Designing a minibinder against the acetylase RimI

Our target is the ribosomal protein S18 acetylase RimI from Nannocystis: MLIRPYTPADREACLALLRSNIPEHFSSGEEPDFARYLDSLPGPYFVVEDGGRIVAGGGIAAEPDGITATLCWGIVDAARQRTGIGTQLLAHRLDAFLPANPQIRQLQTNTSQKVQGFYAKHGFVVVEVRPRAFGPDLDHVRMIRQLSPPASAP

We start from this 88-residue minibinder: MAVIKKGEEVTPENVRRFLKALRISVLIRPGLGGVSSAEYFIRELIEEQMEALGDEEAVERFKELVRELAEEEGDEFSRRVLKVLDEL

Predicted complex (target, then binder):
């Protein structure tokens, strides 16, 4: 199992990952949005390869405020969920991004009530809930994790 | 985050900066659900900016400039911004 940077050759496999999570975590209306994201990456995107097959992907990018990094389009193949892949991919994204971006003070994710427990285990706290914002069984749950400042002194 | 701070004059320059920031944020904030996630986050971020301005006159000027600049640009993203403005 290998975590590596996304390349355009991975595009269709990443779209297939999204489709494997419809309707549980995404809708078909989001596929064009993900395609646009993949075609114009605002930050790094990583894929998890197992036996030549892409089984997960996820990105991270700075918000325009320059101090918030948003976790982007984190997807695990439905058949591989709850196997620790999500944790490994999260750690990889942070380890690759945060040392190069010391100005970031907090992490953000826009998720659902079905996935918020995963982020809570990783130090994220809920800051906003909009019930059924994404559908009759899908809430918008926005979560933040504050980061310790780098070795700074007043 | 609000690009235009409370008390700042609402100008074409700072509304352009807001629209540039909006494009980035909407791209990176994945939506969940049966509606276009782009329009959901466009609405959320425009409403956040209007709330930060607070003043009714500033809010109306902001909306007018967003419409004017989106009409000038004319791309697909700008058409979605205009659709959201019409629904507010």
């Amino acid at each position: 199992m290998l975590i590596r940077p996304y390349t355009p050759a991975d595009r269709e496999a990443c779209l297939a990952l999204l489709r494997s999570n419809i309707p549980e975590h995404f809708s078909s209306g989001e596929e064009p949005d993900f395609a646009r994201y993949l075609d114009s990456l605002p930050g790094p995107y990583f894929v998890v390869e197992d036996g030549g097959r892409i089984v997960a992907g996820g990105g991270i990018a700075a918000e325009p405020d320059g101090i918030t990094a948003t976790l982007c389009w984190g997807i695990v193949d439905a058949a591989r969920q709850r196997t620790g892949i999500g944790t490994q991919l999260l750690a990889h994204r942070l380890d690759a991004f945060l040392p190069a971006n010391p100005q970031i003070r907090q992490l953000q994710t826009n998720t659902s009530q079905k996935v918020q427990g995963f982020y809570a285990k990783h130090g994220f706290v809920v800051v906003e809930v909009r019930p059924r914002a994404f559908g009759p069984d899908l809430d918008h749950v926005r979560m933040i994790r504050q980061l310790s400042p780098p070795a700074s002194a007043p | 985050m609000a690009v235009i701070k409370k008390g700042e004059e609402v100008t074409p320059e700072n509304v352009r900066r807001f629209l540039k920031a909006l494009r980035i944020s909407v791209l990176i904030r994945p939506g969940l659900g049966g509606v276009s996630s782009a329009e959901y986050f466009i609405r959320e971020l425009i409403e956040e900016q209007m709330e930060a301005l607070g003043d009714e006159e500033a809010v109306e000027r902001f909306k007018e400039l967003v419409r004017e600049l989106a009409e000038e640009e004319g791309d697909e993203f700008s058409r979605r911004v205009l659709k959201v403005l019409d629904e507010l």

Let's begin with the site. The binder's first helix lies against target P42, E63, P64 and their neighbors. The following loop reaches target E30, W73 and F134, the second helix covers target F134 and H140, and the fourth approaches target D33 and R36. All the structures and binding effects we discuss are computed, and none is measured in a laboratory. Each step mutates the best design so far, which we call the template.

1. Introduced into the template, I28V produces a predicted loss in binding. In the first helix, isoleucine nestles against target P42, A61, E63, T70 and C72. Valine, a carbon shorter, no longer reaches A61 or E63, so it probably underfills this patch. We keep I28.

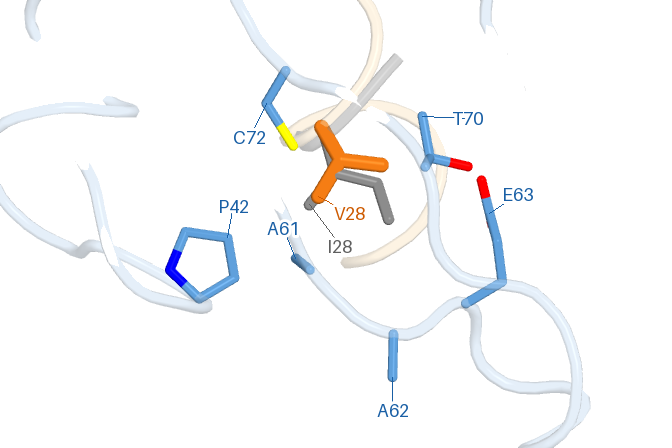
I28V beside target P42, A61, E63, T70 and C72, with the old side chain gray, the new one orange and target residues blue. Only one of the repeated predictions is pictured each time, with dashes for its possible hydrogen bonds; the description keeps to bonds found in a majority of the models.

2. With I28A+G31L, predicted binding goes down sharply. The variant cannot be placed reliably on the target, so we have no new contacts to read. Alanine may leave the I28 patch emptier still, while leucine may crowd a loop where glycine only grazes target F26, E30, W73 and F134. We cannot separate these effects, and we keep neither mutation.

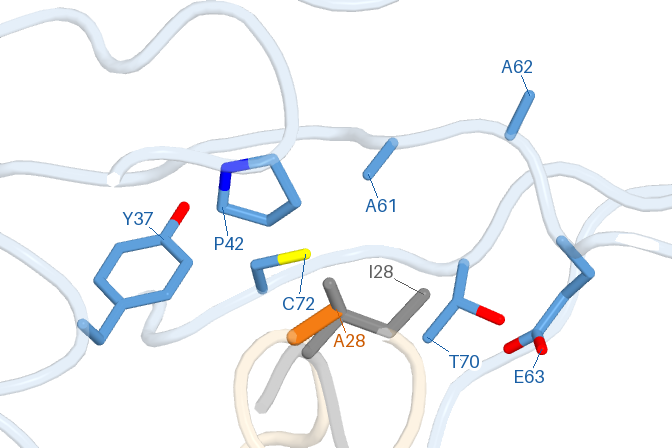
I28A among target Y37, P42, A61, E63, T70 and C72.

3. In simulations of the complex, the E44W variant is predicted to bind less favorably than the template. This second-helix glutamate sits near another acid, target E128. Tryptophan removes that pairing and rests against target R130, H140 and R142, but binder I28 loses target A61, and binder G33 loses its hydrogen bond to target E30. With those arginines nearby, an acid may suit this spot despite E128. E44 stays.

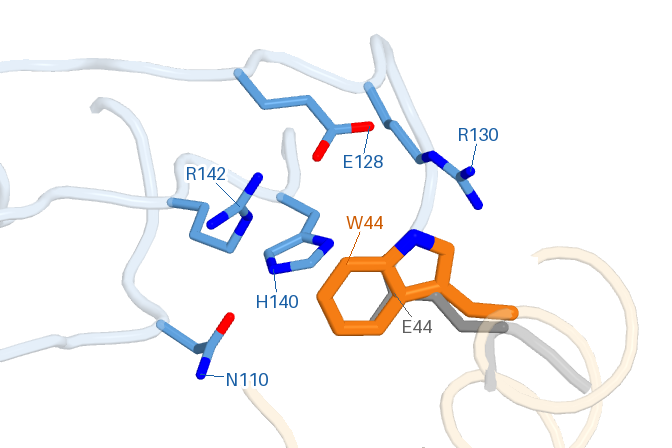
E44W with target E128, R130, H140 and R142.

4. For mutant R80V, predicted binding is diminished. From the fourth helix, arginine forms a salt bridge with target D33, although it also lies near the positive target R36. Valine makes no lasting contact, which suggests that the bridge is worth more than the repulsion costs. We retain R80.

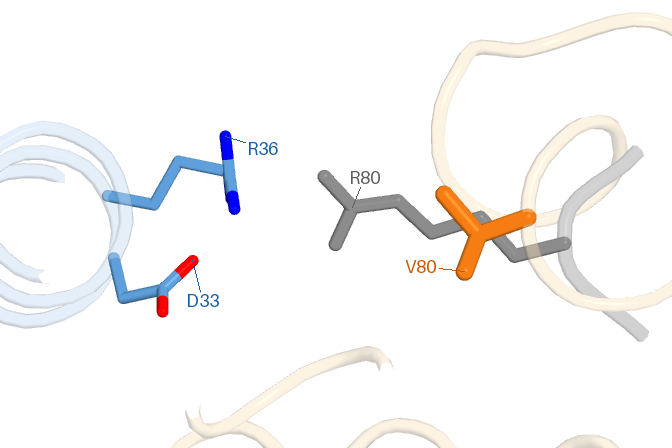
R80V with target D33 and R36.

5. S25V on the binder: computed binding is up against the template. The first-helix serine hydrogen-bonds to target E63, whereas valine leans on target P64. Elsewhere, binder S37 gains contact with target F134, and binder L27 loses target P42. A nonpolar side chain against the proline ring plausibly repays the lost hydrogen bond, for which water competes. S25V enters the template.

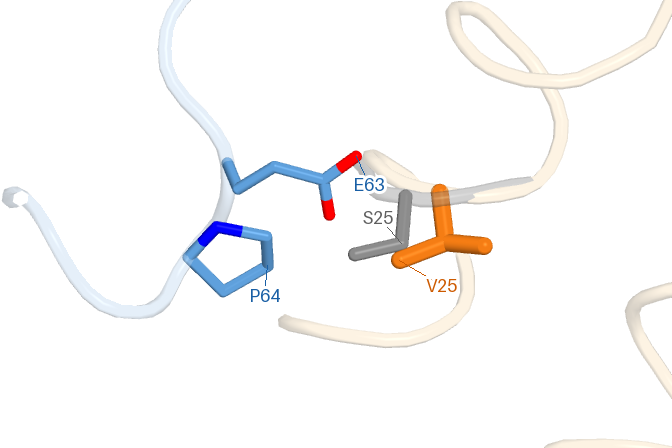
S25V with target E63 and P64.

6. Placed in this new template, R80K produces a loss in modelled binding. Lysine keeps the positive charge near target R36 but loses the salt bridge to target D33. Charge alone is apparently insufficient, and arginine's longer reach and broad guanidinium group may be what make the bridge possible. R80 remains.

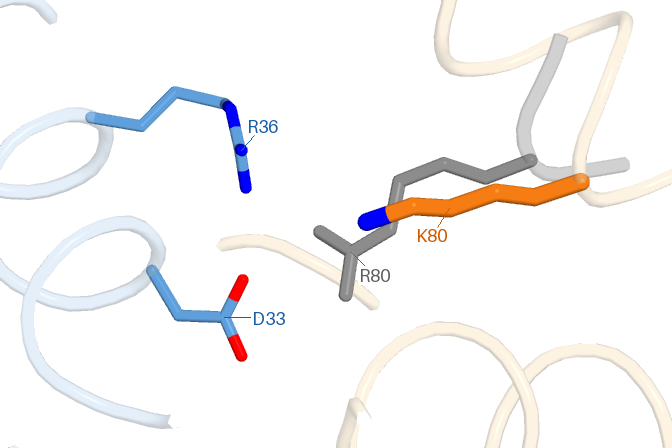
R80K with target D33 and R36.

7. What happens with L32H is that predicted binding goes up. In the loop, leucine touches target N110, T111 and F134, while its backbone hydrogen-bonds to target E30. Histidine gives up T111, keeps the rest and adds a hydrogen bond to the backbone of N110. This spot seems to reward a side chain that both packs and offers a polar partner. We carry H32 forward.

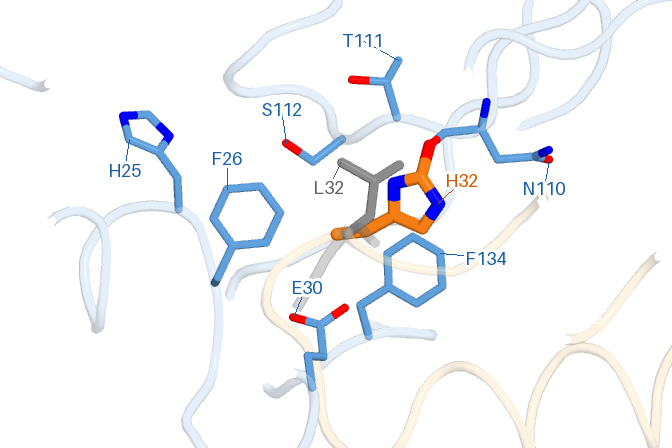
L32H among target E30, N110, T111 and F134.

8. In the simulated complex, Y40H is predicted to bind about as favorably as the template. The second-helix tyrosine lies against target A133, F134 and H140 and hydrogen-bonds to target R130 and H140. Histidine preserves all of this except the bond to R130, so a smaller polar ring appears sufficient. With no clear gain, we keep Y40.

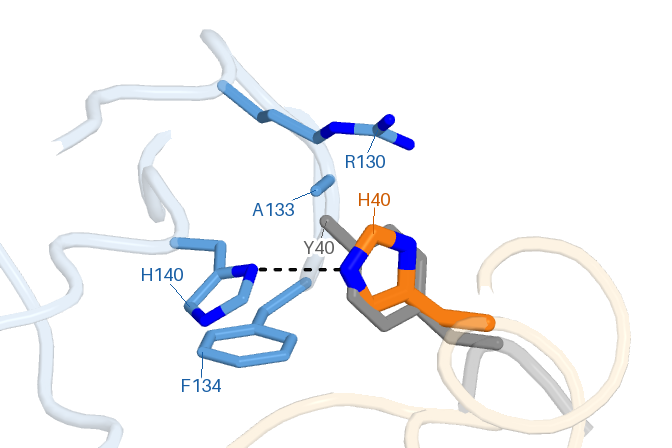
Y40H with target R130, A133, F134 and H140.

9. For mutant H32Q+S36G, predicted binding is enhanced. Glutamine retains the hydrogen bonds to target E30 and N110 and the packing against N110 and F134, and it recovers target T111. Further along the loop, serine only brushes target D33, and glycine has no stable partner. Binder G33 and V35 lose backbone hydrogen bonds to target H25 and F134, respectively. The flexible amide may fit better, or glycine may relax the loop, but neither is tested alone. Both join the template.

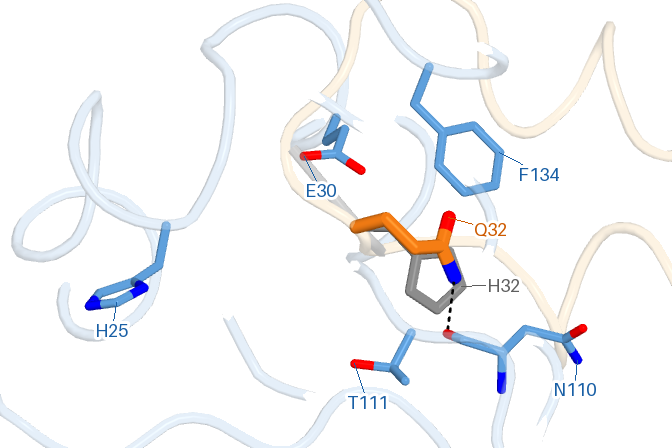
H32Q among target E30, N110, T111 and F134.

10. V35K on the binder leaves computed binding roughly flat. Valine and lysine alike only skim target S27 and F134, so this loop side chain probably contributes little to the interface. The template keeps V35.

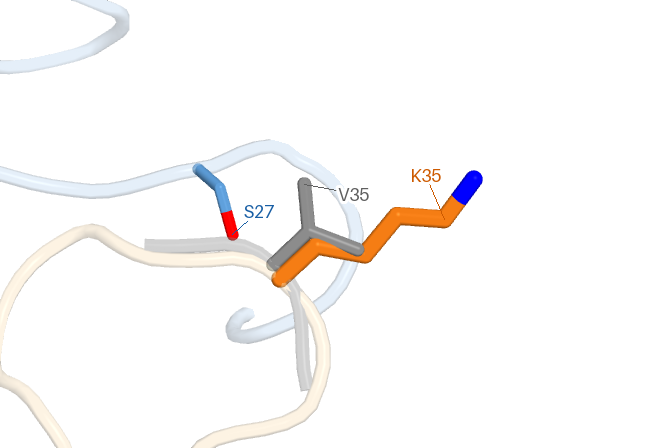
V35K beside target S27.

11. Introduced into the template, A21R is predicted to weaken binding. Both residues touch target P64 from the first helix, so that contact does not explain the result. Elsewhere, binder M1 loses P64, and binder G31 loses its backbone hydrogen bond to target E30, hinting that the larger residue shifts the fit. We keep A21.

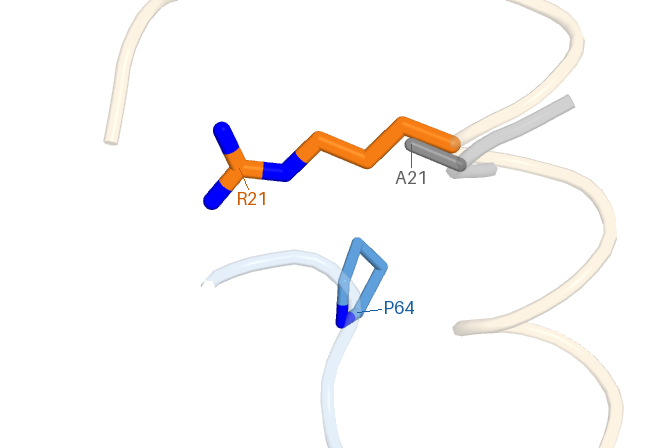
A21R beside target P64.

12. With A21R+Y40H, expected binding goes down. Arginine still touches target P64, and histidine preserves tyrosine's contacts with target A133, F134 and H140. Binder Q32 gains a hydrogen bond to target Y119, but binder L27 loses target R36, and binder G31 again loses target E30. Since A21R hurts alone and Y40H is neutral in an earlier template, arginine is the likelier cause. Neither is adopted.

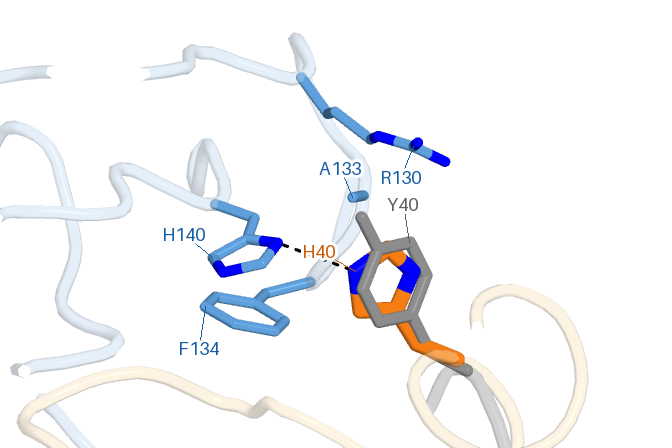
Y40H with target R130, A133, F134 and H140.

13. In simulations, the I24R variant is predicted to bind less favorably than the template. The first-helix isoleucine rests on target P64. Arginine keeps that contact, reaches target P42 and hydrogen-bonds to the backbones of P42 and A62. However, binder L27 loses its packing against target Y37 and its backbone bond to target W73, while binder I28 loses target T70. The new bonds seem to come at the expense of well-seated neighbors. I24 stays.

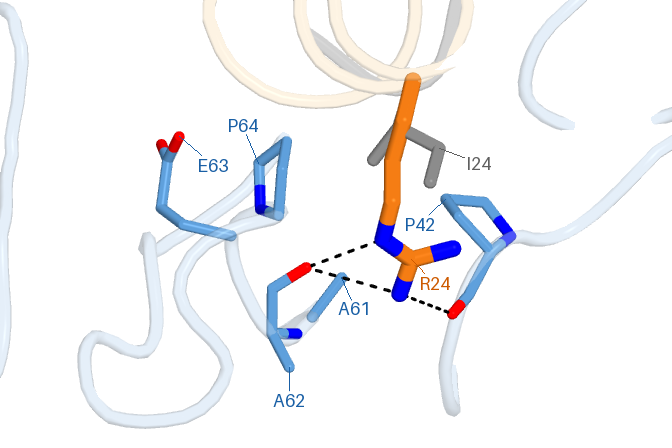
I24R with target P42, A62 and P64.

14. For mutant R80K, now in a template carrying Q32 and G36, predicted binding is diminished. Once more, lysine loses the bridge to target D33 and remains near target R36. No other contacts change this time, which strengthens the inference that the bridge itself matters. We keep arginine.

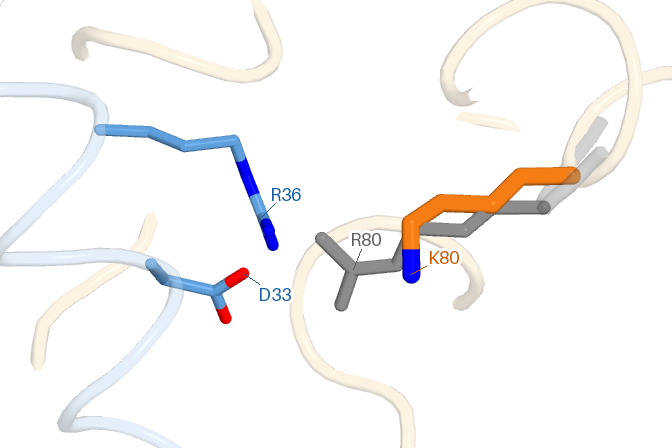
R80K beside target D33 and R36.

15. G33Q on the binder: modelled binding is down against the template. The loop glycine hydrogen-bonds through its backbone to target E30. Glutamine loses that bond and makes only glancing contact with target H25, F26 and L138. Binder G31 also loses E30, and binder R29 loses target N110. Glycine probably allows a loop shape that glutamine disturbs, and we retain it.

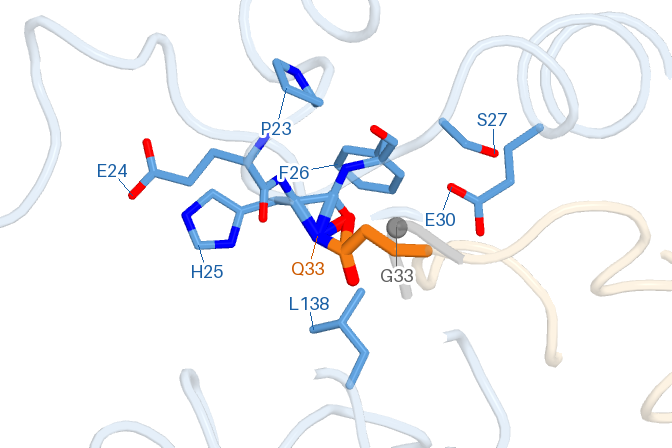
G33Q among target H25, F26, E30 and L138.

The best design overall carries S25V+L32Q+S36G. It is predicted to bind far better than the start, and its interface is modelled with confidence. Here is its sequence: MAVIKKGEEVTPENVRRFLKALRIVVLIRPGQGGVGSAEYFIRELIEEQMEALGDEEAVERFKELVRELAEEEGDEFSRRVLKVLDEL

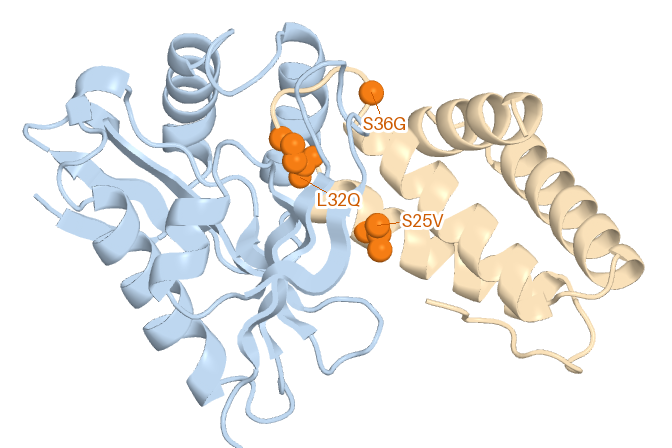
The final complex, with the target pale blue, the binder pale orange and the side chains that differ from the start as orange spheres.

So what does this target want? Along the binder's first helix, the predictions favor compact nonpolar residues, A21, I24 and V25, around target P64, and a full-sized I28 against target P42, T70 and C72. In the loop, they favor a side chain at 32 that both packs and hydrogen-bonds to target N110, best seen as Q32 together with G36, and a glycine at 33 to meet target E30.

Beyond the loop, they favor a polar ring at binder position 40, E44 for its eventual salt bridges to target R130 and R142, and R80 for target D33. Binder L27, R29, P30 and F41 also line the modelled interface, though no step tests them. The predictions argue against shrinking I28, putting arginine at 21 or 24, enlarging G33, trading E44 for tryptophan, or replacing R80, even with lysine.